# Side-chain changes in a nanobody against a bacterial DUF190 protein

A protein surface that mixes charged and nonpolar groups poses a double problem. A binder must cover the nonpolar patches while replacing the hydrogen bonds that nearby polar groups lose when water is displaced. The site considered here, on a bacterial DUF190 domain-containing protein, is such a surface, and the binder is a 125-residue nanobody. All structures and binding outcomes described here are computational predictions, not measurements.

Target sequence: MKSIDVVMVRVYITEASHLLDKVVNYLTKEVKIRGFSVFRAISGAGDSGKHSSFLLDLSLDLPLTIEFFDSKEKVEMALDYLSTIIKHEHIVFWDAKAND

Starting nanobody sequence: QVQLQESGGGLVQAGGSLRLSCAASGHTFSLRIMGWFRQAPGKEREFVGAITARLSLTSYADSVKDRFTISRDNAKNTVYLEMNNLKPEDTAVYYCAAAKKRVGNSLPEELVDYWGQGTQVTVSS

Predicted structure:
Amino acid sequence: MKSIDVVMVRVYITEASHLLDKVVNYLTKEVKIRGFSVFRAISGAGDSGKHSSFLLDLSLDLPLTIEFFDSKEKVEMALDYLSTIIKHEHIVFWDAKAND
Amino acid sequence: QVQLQESGGGLVQAGGSLRLSCAASGHTFSLRIMGWFRQAPGKEREFVGAITARLSLTSYADSVKDRFTISRDNAKNTVYLEMNNLKPEDTAVYYCAAAKKRVGNSLPEELVDYWGQGTQVTVSS
């Protein structure tokens, strides 16, 4: 069994941004990534200062995390797109190994 | 909104080495690719090589492949062109280029959004 080099990506958005469908559609239809997962945070905080006003915008403030991995080439294409619609500090990526 | 400043050019003997730098400032997060072009006297500007903004994937013109290396220092917003085994035909003005769009790992000249002012490299025989 061989491992392969991949890049993991996490993208942090909120439900209020309404970006989930746009991102998932681009990743699956244009980039054609292997797969992805979406996580809903139970709670969260950030540097924007709006994360603690949950009583007024509860479901719209909660973070969603989109996580995926693929080859460097596919991830570069994904990051090109994501950087146009998501603040760069809300996109995190790192090198990883995956089983082939 | 992006400024590019080259440095490191000069005179070098054939077979020698030289490293060019391109410091980028301004709204650099919009860039997808940076690279180098060169223009020899009486010739059209030609692609030398490029490096992608996020994951540093590179491409090179065939004439410089295996002799030139492009690298990046994200902390300094600087791209480097390491030139080895220089030949007289490498004599040219070298331009740093940057763009908001790319084709694969390459930078077609028509997509370049920002140019540096150029730095002269002269390779004597």

Numbering is sequential along each chain and follows no antibody scheme. At the outset, the nanobody's CDR2 loop lies against a target helix, with Thr52, Arg54 and Leu55 gathered around the target's Glu76 and Leu57 resting on its Lys72 and Glu73. Arg32 of CDR1 and Arg102 of CDR3 meet the target's Asp80, while Phe29 touches its His88. Every change is made in the nanobody, and each design is compared with the template, meaning the best design up to that point.

## Leucine 55 to phenylalanine

Against the target, the leucine 55 to phenylalanine variant is predicted to perform better than the starting design. This CDR2 leucine lies against the target's Lys72, Val75, Glu76, Leu79 and Phe93, and its backbone hydrogen-bonds to Glu76. Phenylalanine keeps all of this and also reaches Val7, suggesting that the ring fills a largely nonpolar pocket more completely. Elsewhere, the nanobody's Ala53 gains a backbone hydrogen bond to Glu76, and Phe29 leaves His88. This design becomes the template.

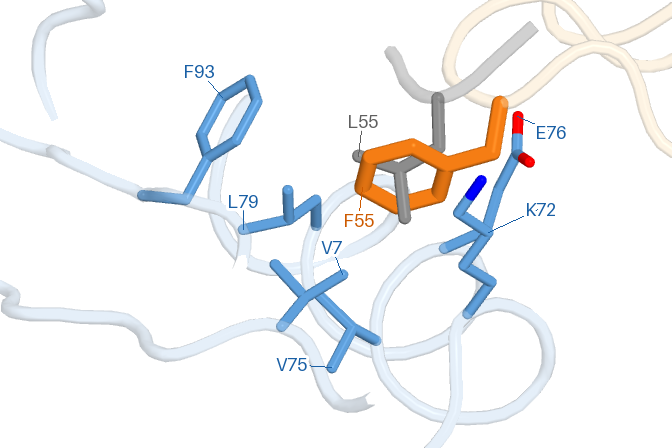
Leucine 55 to phenylalanine, with the old side chain in gray, the new one in orange and the target's Val7, Lys72, Val75, Glu76, Leu79 and Phe93 in blue. Dashes in these pictures mark polar contacts in a single prediction; only those that persist from model to model count as bonds in the text.

## Arginine 32 to lysine

I read arginine 32 to lysine as a loss for predicted binding. In the template, this CDR1 arginine rests on the target's Asp80 and hydrogen-bonds to its backbone. Lysine keeps the charge and the packing but not the bond, perhaps because its shorter side chain offers fewer donors. Arginine stays.

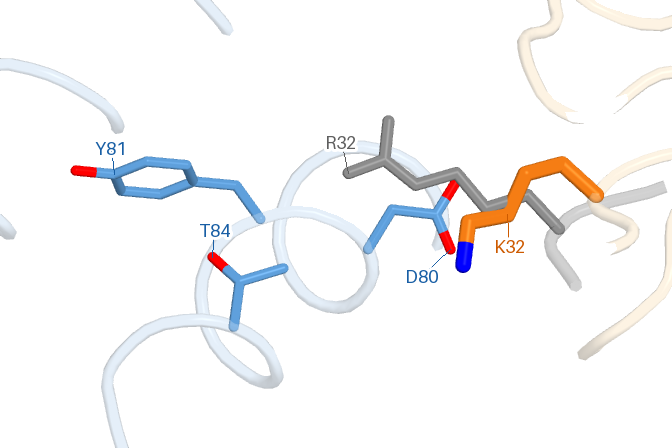
Arginine 32 to lysine, with the target's Asp80, Tyr81 and Thr84.

## Threonine 52 to arginine

The computed effect of threonine 52 to arginine is strongly unfavorable. Threonine, in CDR2, both touches and hydrogen-bonds to the target's Glu76, whereas the variant finds no reliable binding position. Although arginine complements glutamate in charge, it is probably too long for a place that suits a compact hydroxyl side chain. The change is discarded.

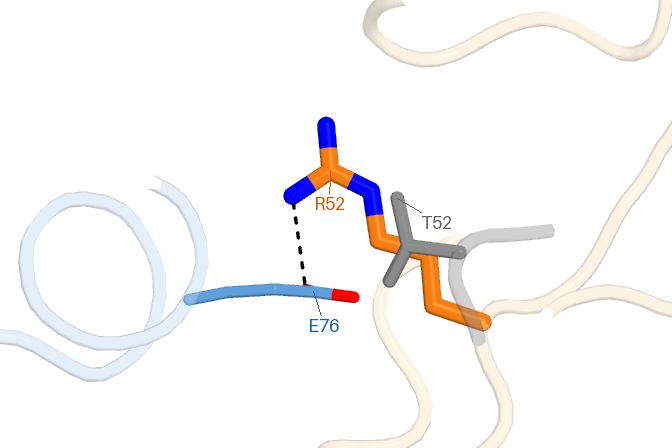
Threonine 52 to arginine, beside the target's Glu76.

## Arginine 54 to leucine and leucine 57 to threonine

In the model, arginine 54 to leucine together with leucine 57 to threonine appears to compromise binding severely. Arg54 lies on the target's Glu76 and Leu79, hydrogen-bonding to both and to Ser83, while Leu57 covers Lys72 and Glu73. With both CDR2 residues shortened, no dependable complex emerges. Lost surface coverage is a plausible cause, but neither change can be blamed individually, and neither is kept.

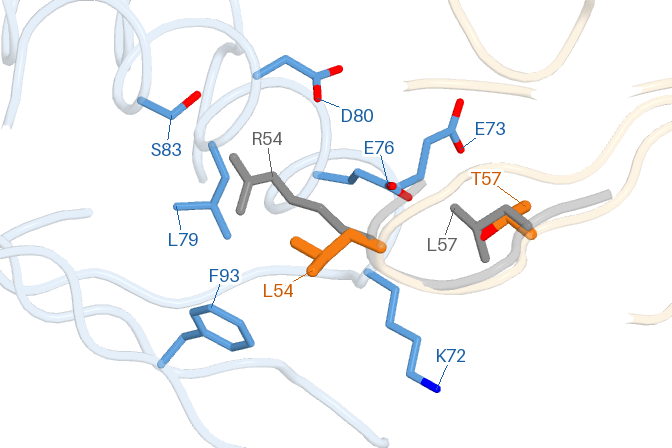
Arginine 54 to leucine and leucine 57 to threonine, with the target's Lys72, Glu73, Glu76, Leu79, Asp80, Ser83 and Phe93.

## Phenylalanine 55 to serine

The phenylalanine 55 to serine variant is predicted to perform far worse than the template, and its placement on the target is uncertain. A small polar side chain presumably leaves vacant the pocket that the ring fills among the target's Val7, Val75, Leu79 and Phe93. Phenylalanine is retained.

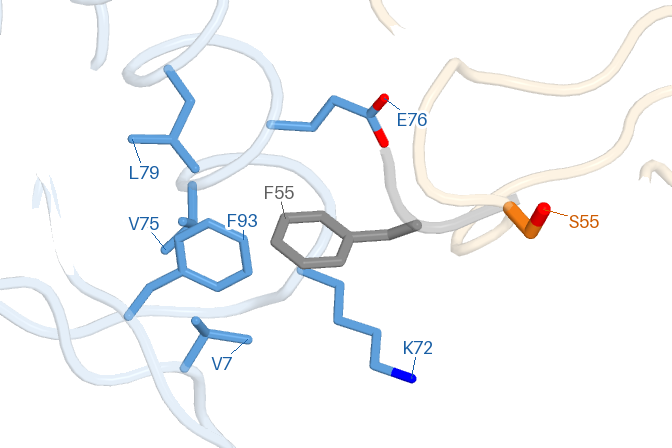
Phenylalanine 55 to serine, laid onto the earlier design's pose, with the target's Val7, Lys72, Val75, Glu76, Leu79 and Phe93.

## Leucine 57 to glutamate

As I see it, leucine 57 to glutamate is a large loss for modelled binding. Leucine packs against the target's Lys72 and Glu73, whose side chains have nonpolar stems, but the variant has no convincing docked arrangement. Any attraction to Lys72 is probably outweighed by poorer packing and by repulsion from the target's Glu73 and Glu76. The template stands.

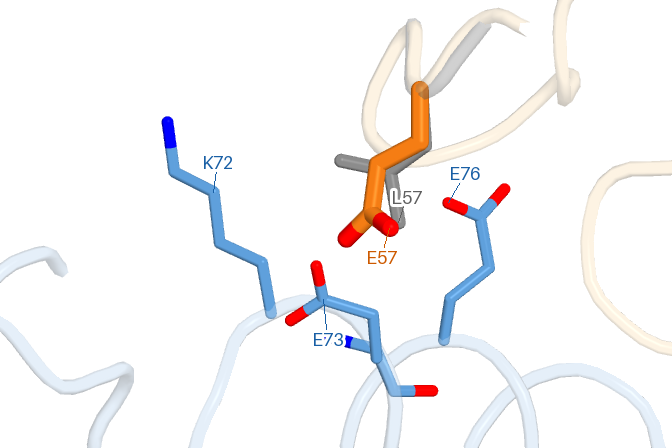
Leucine 57 to glutamate, laid onto the earlier design's pose, with the target's Lys72, Glu73 and Glu76.

## Alanine 53 to aspartate

For this target, alanine 53 to aspartate is computed to be unfavorable. The alanine backbone, in CDR2, hydrogen-bonds to the target's Glu76, whereas aspartate makes no lasting contact. The nanobody's Phe55 also loses its bond to Glu76, and Arg32 its bond to Asp80. Arg54 trades packing on Glu76 for a salt bridge with it and touches the target's Phe93. Repulsion between the carboxylates may be unsettling the loop, and the change is dropped.

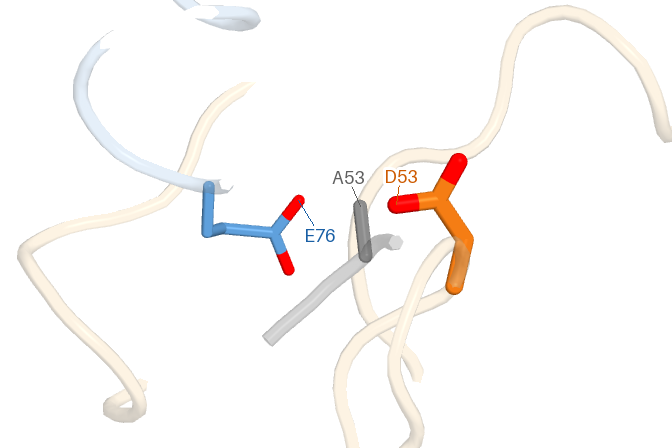
Alanine 53 to aspartate, beside the target's Glu76.

## Phenylalanine 55 to tyrosine

According to the prediction, phenylalanine 55 to tyrosine appears to damage binding badly. The template's ring sits against the target's Val7, Val75, Leu79 and Phe93, yet adding just a hydroxyl leaves no trustworthy complex. The pocket may lack either the room or a hydrogen-bond partner for that group. Phenylalanine remains.

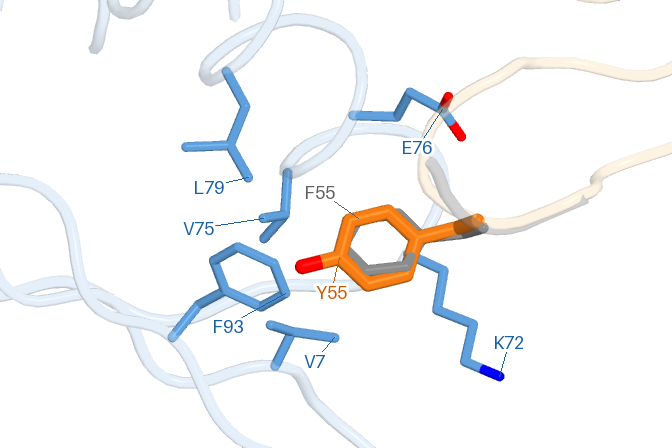
Phenylalanine 55 to tyrosine, laid onto the earlier design's pose, with the target's Val7, Lys72, Val75, Glu76, Leu79 and Phe93.

## Arginine 54 to phenylalanine and lysine 101 to glycine

The variant combining arginine 54 to phenylalanine with lysine 101 to glycine is predicted to outperform the template. Phe54 keeps the backbone bond to the target's Glu76 and the packing on Glu76 and Leu79, while giving up arginine's bonds to Ser83 and the Leu79 backbone. Position 101, in CDR3, has no persistent target contact before or after. A ring may suit Leu79 well, and glycine may alter the loop's flexibility, but their contributions cannot be separated. Both changes enter the template.

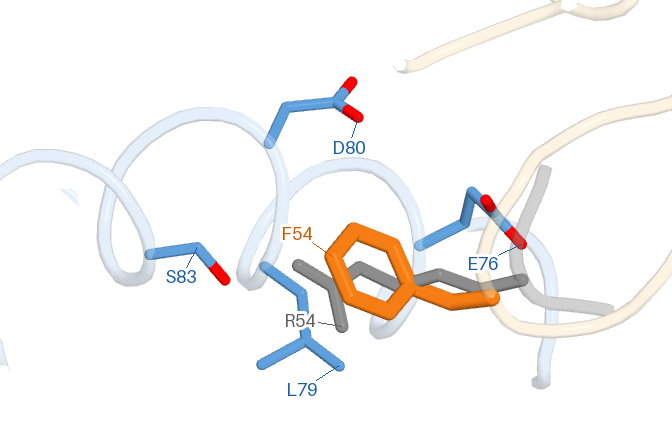
Arginine 54 to phenylalanine, with the target's Glu76, Leu79, Asp80 and Ser83.

## Phenylalanine 54 to tyrosine

To my mind, phenylalanine 54 to tyrosine leaves predicted binding essentially unchanged. Tyrosine preserves the contacts with the target's Glu76 and Leu79, touches Phe93 and hydrogen-bonds to Ser83, while the nanobody's Arg32 forms a salt bridge with Asp80. A hydroxyl thus finds a partner here, although the new bonds may only replace bonds to water. The template keeps Phe54.

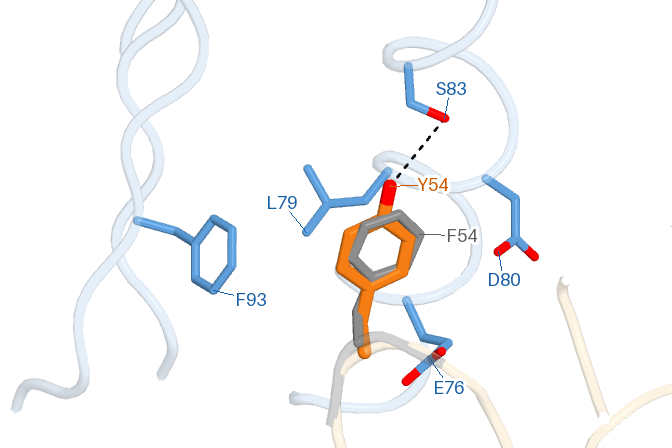
Phenylalanine 54 to tyrosine, with the target's Glu76, Leu79, Asp80, Ser83 and Phe93.

## Alanine 53 to asparagine and phenylalanine 55 to leucine

Together, alanine 53 to asparagine and phenylalanine 55 to leucine have no clear computed effect. Both positions keep their backbone bonds to the target's Glu76, and leucine now matches the ring's contacts, including Val7. The nanobody's Arg32 gains a salt bridge to Asp80, and Phe54 touches Ser83. Leucine seems workable in this setting, though one change could be offsetting the other. Neither is adopted.

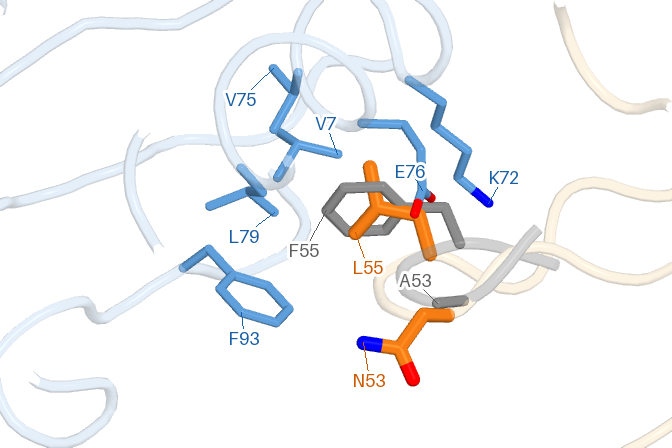
Phenylalanine 55 to leucine and alanine 53 to asparagine, with the target's Val7, Lys72, Val75, Glu76, Leu79 and Phe93.

## Phenylalanine 55 to serine, with Phe54 and Gly101 present

In the calculation, phenylalanine 55 to serine appears to weaken binding drastically on this template too. The ring's packing among the target's Val7, Val75, Leu79 and Phe93 gives way to an unresolved binding position. The neighboring Phe54 apparently cannot compensate for an emptied pocket, and serine is set aside.

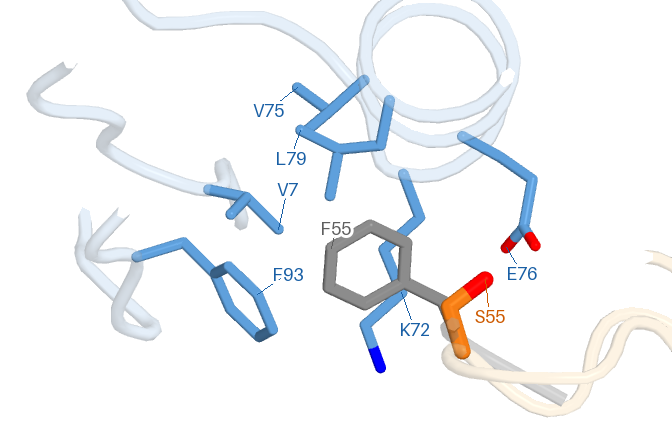
Phenylalanine 55 to serine, laid onto the earlier design's pose, with the target's Val7, Lys72, Val75, Glu76, Leu79 and Phe93.

## Alanine 53 to glycine

Against the target, the alanine 53 to glycine variant is expected to perform worse than the template. The backbone bond to the target's Glu76 survives, and the nanobody's Phe54 even gains contact with Phe93, so the contacts do not explain the decline. Glycine may make the loop more flexible and costlier to order. Alanine stays.

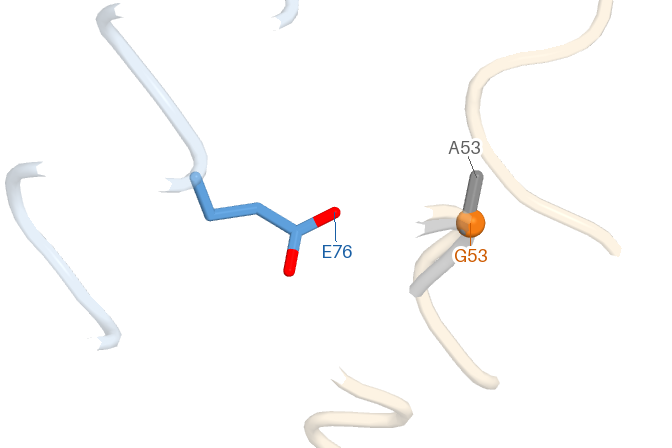
Alanine 53 to glycine, beside the target's Glu76.

## Arginine 32 to serine and threonine 52 to tyrosine

I take arginine 32 to serine with threonine 52 to tyrosine to be a major loss for predicted binding. The original residues hydrogen-bond to the target's Asp80 and Glu76, respectively, and the variant cannot be placed with confidence. Serine may fall short of Asp80 and tyrosine may crowd Glu76, but either could be responsible. The template is unchanged.

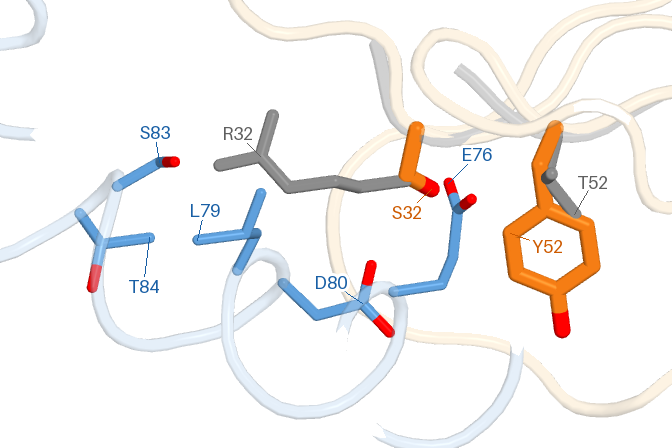
Arginine 32 to serine and threonine 52 to tyrosine, laid onto the earlier design's pose, with the target's Glu76, Leu79, Asp80, Ser83 and Thr84.

## Phenylalanine 55 to glutamate and arginine 102 to tryptophan

The modelled effect of phenylalanine 55 to glutamate with arginine 102 to tryptophan is highly unfavorable. In the template, Phe55 fills the pocket, while Arg102 of CDR3 touches the target's Glu76 and forms a salt bridge with Asp80. The variant yields no credible complex. It would both put a charge into a nonpolar pocket and remove an ion pair, so the cost cannot be apportioned. Both changes are discarded.

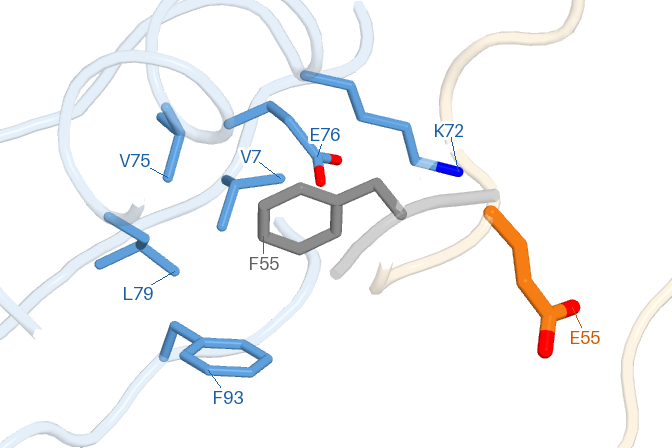
Phenylalanine 55 to glutamate, laid onto the earlier design's pose, with the target's Val7, Lys72, Val75, Glu76, Leu79 and Phe93.

## Phenylalanine 55 to isoleucine

By the prediction, phenylalanine 55 to isoleucine appears to compromise binding. Isoleucine keeps most pocket contacts but misses the target's Leu79, and the nanobody's Ala53 loses its bond to Glu76. Gains elsewhere (Phe29 on His88, Phe54 on Ser83 and a salt bridge from Arg32 to Asp80) do not compensate. Branching next to the backbone may fit this pocket poorly, and phenylalanine is kept.

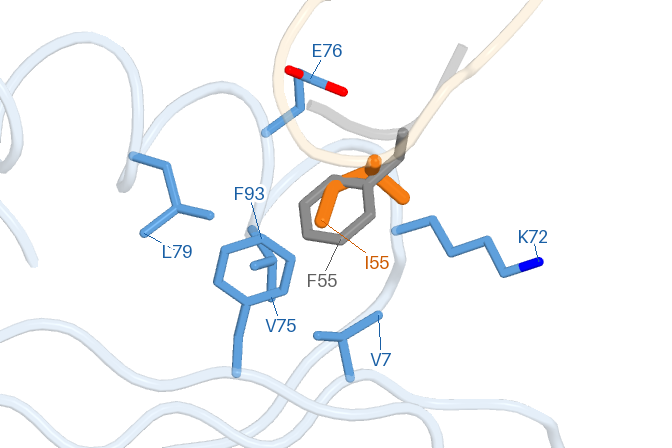
Phenylalanine 55 to isoleucine, with the target's Val7, Lys72, Val75, Glu76, Leu79 and Phe93.

## Alanine 53 to arginine

The alanine 53 to arginine variant is predicted to perform better than the template. Arginine keeps the backbone bond to the target's Glu76 but adds no contact, and the nanobody's Arg32 loses its bond to the Asp80 backbone, so the contacts do not account for the gain. Longer-range attraction to this acidic surface is a possible reason, consistent with the decline seen for aspartate. This design becomes the template.

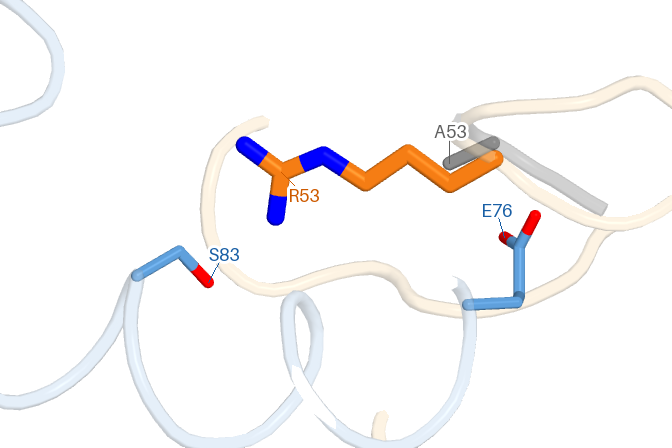
Alanine 53 to arginine, with the target's Glu76 and Ser83.

## Threonine 52 to asparagine

In my reading, threonine 52 to asparagine is a heavy loss for predicted binding. Threonine packs against and hydrogen-bonds to the target's Glu76, whereas the variant settles into no reliable position. Asparagine is also a fairly small hydrogen-bond donor, which suggests that threonine's exact shape and hydroxyl placement matter. Threonine is retained.

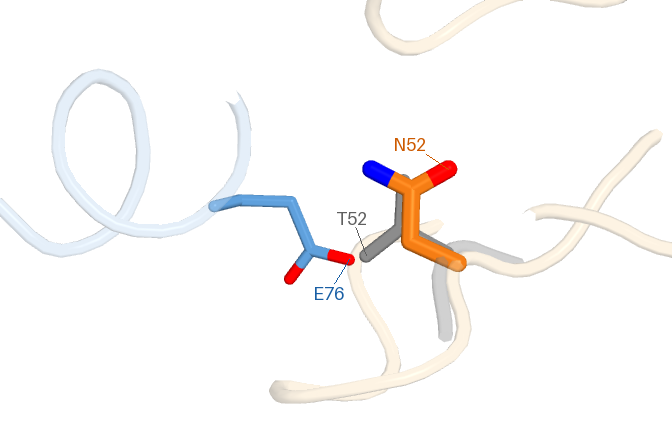
Threonine 52 to asparagine, beside the target's Glu76.

## The resulting design

The best design overall carries alanine 53 to arginine, arginine 54 to phenylalanine, leucine 55 to phenylalanine and lysine 101 to glycine. It is predicted to bind far better than the starting nanobody, through a confidently modelled interface.

Its sequence is: QVQLQESGGGLVQAGGSLRLSCAASGHTFSLRIMGWFRQAPGKEREFVGAITRFFSLTSYADSVKDRFTISRDNAKNTVYLEMNNLKPEDTAVYYCAAAKGRVGNSLPEELVDYWGQGTQVTVSS

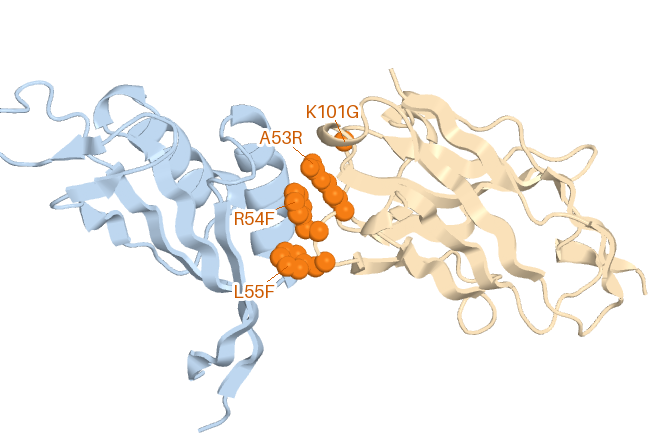
The whole final complex, with the target in pale blue, the nanobody in pale orange and the side chains that differ from the start as orange spheres.

## What this target wants from a binder

The predictions favor a CDR2 loop that surrounds the target's Glu76, with hydrogen bonds from Thr52 and from the backbone of positions 53 to 55. Position 55 needs a nonpolar side chain shaped for the pocket lined by the target's Val7, Val75, Leu79 and Phe93. Phenylalanine is the best-supported choice, with leucine workable in some settings. Position 54 accepts phenylalanine or tyrosine over the target's Leu79, and arginine is preferred at 53. Leu57 covers the target's Lys72 and Glu73, while Arg32 and Arg102 meet its Asp80, although Arg102 is never changed alone.

The predictions weigh against polar groups at position 55, even a tyrosine hydroxyl, and less strongly against isoleucine there. They also disfavor acidic residues at 53 and 57, glycine at 53, lysine at 32 and every replacement tried for Thr52. Additional contacts alone do not ensure better predicted binding, which seems to depend more on filling the pocket and preserving the loop's hold on Glu76.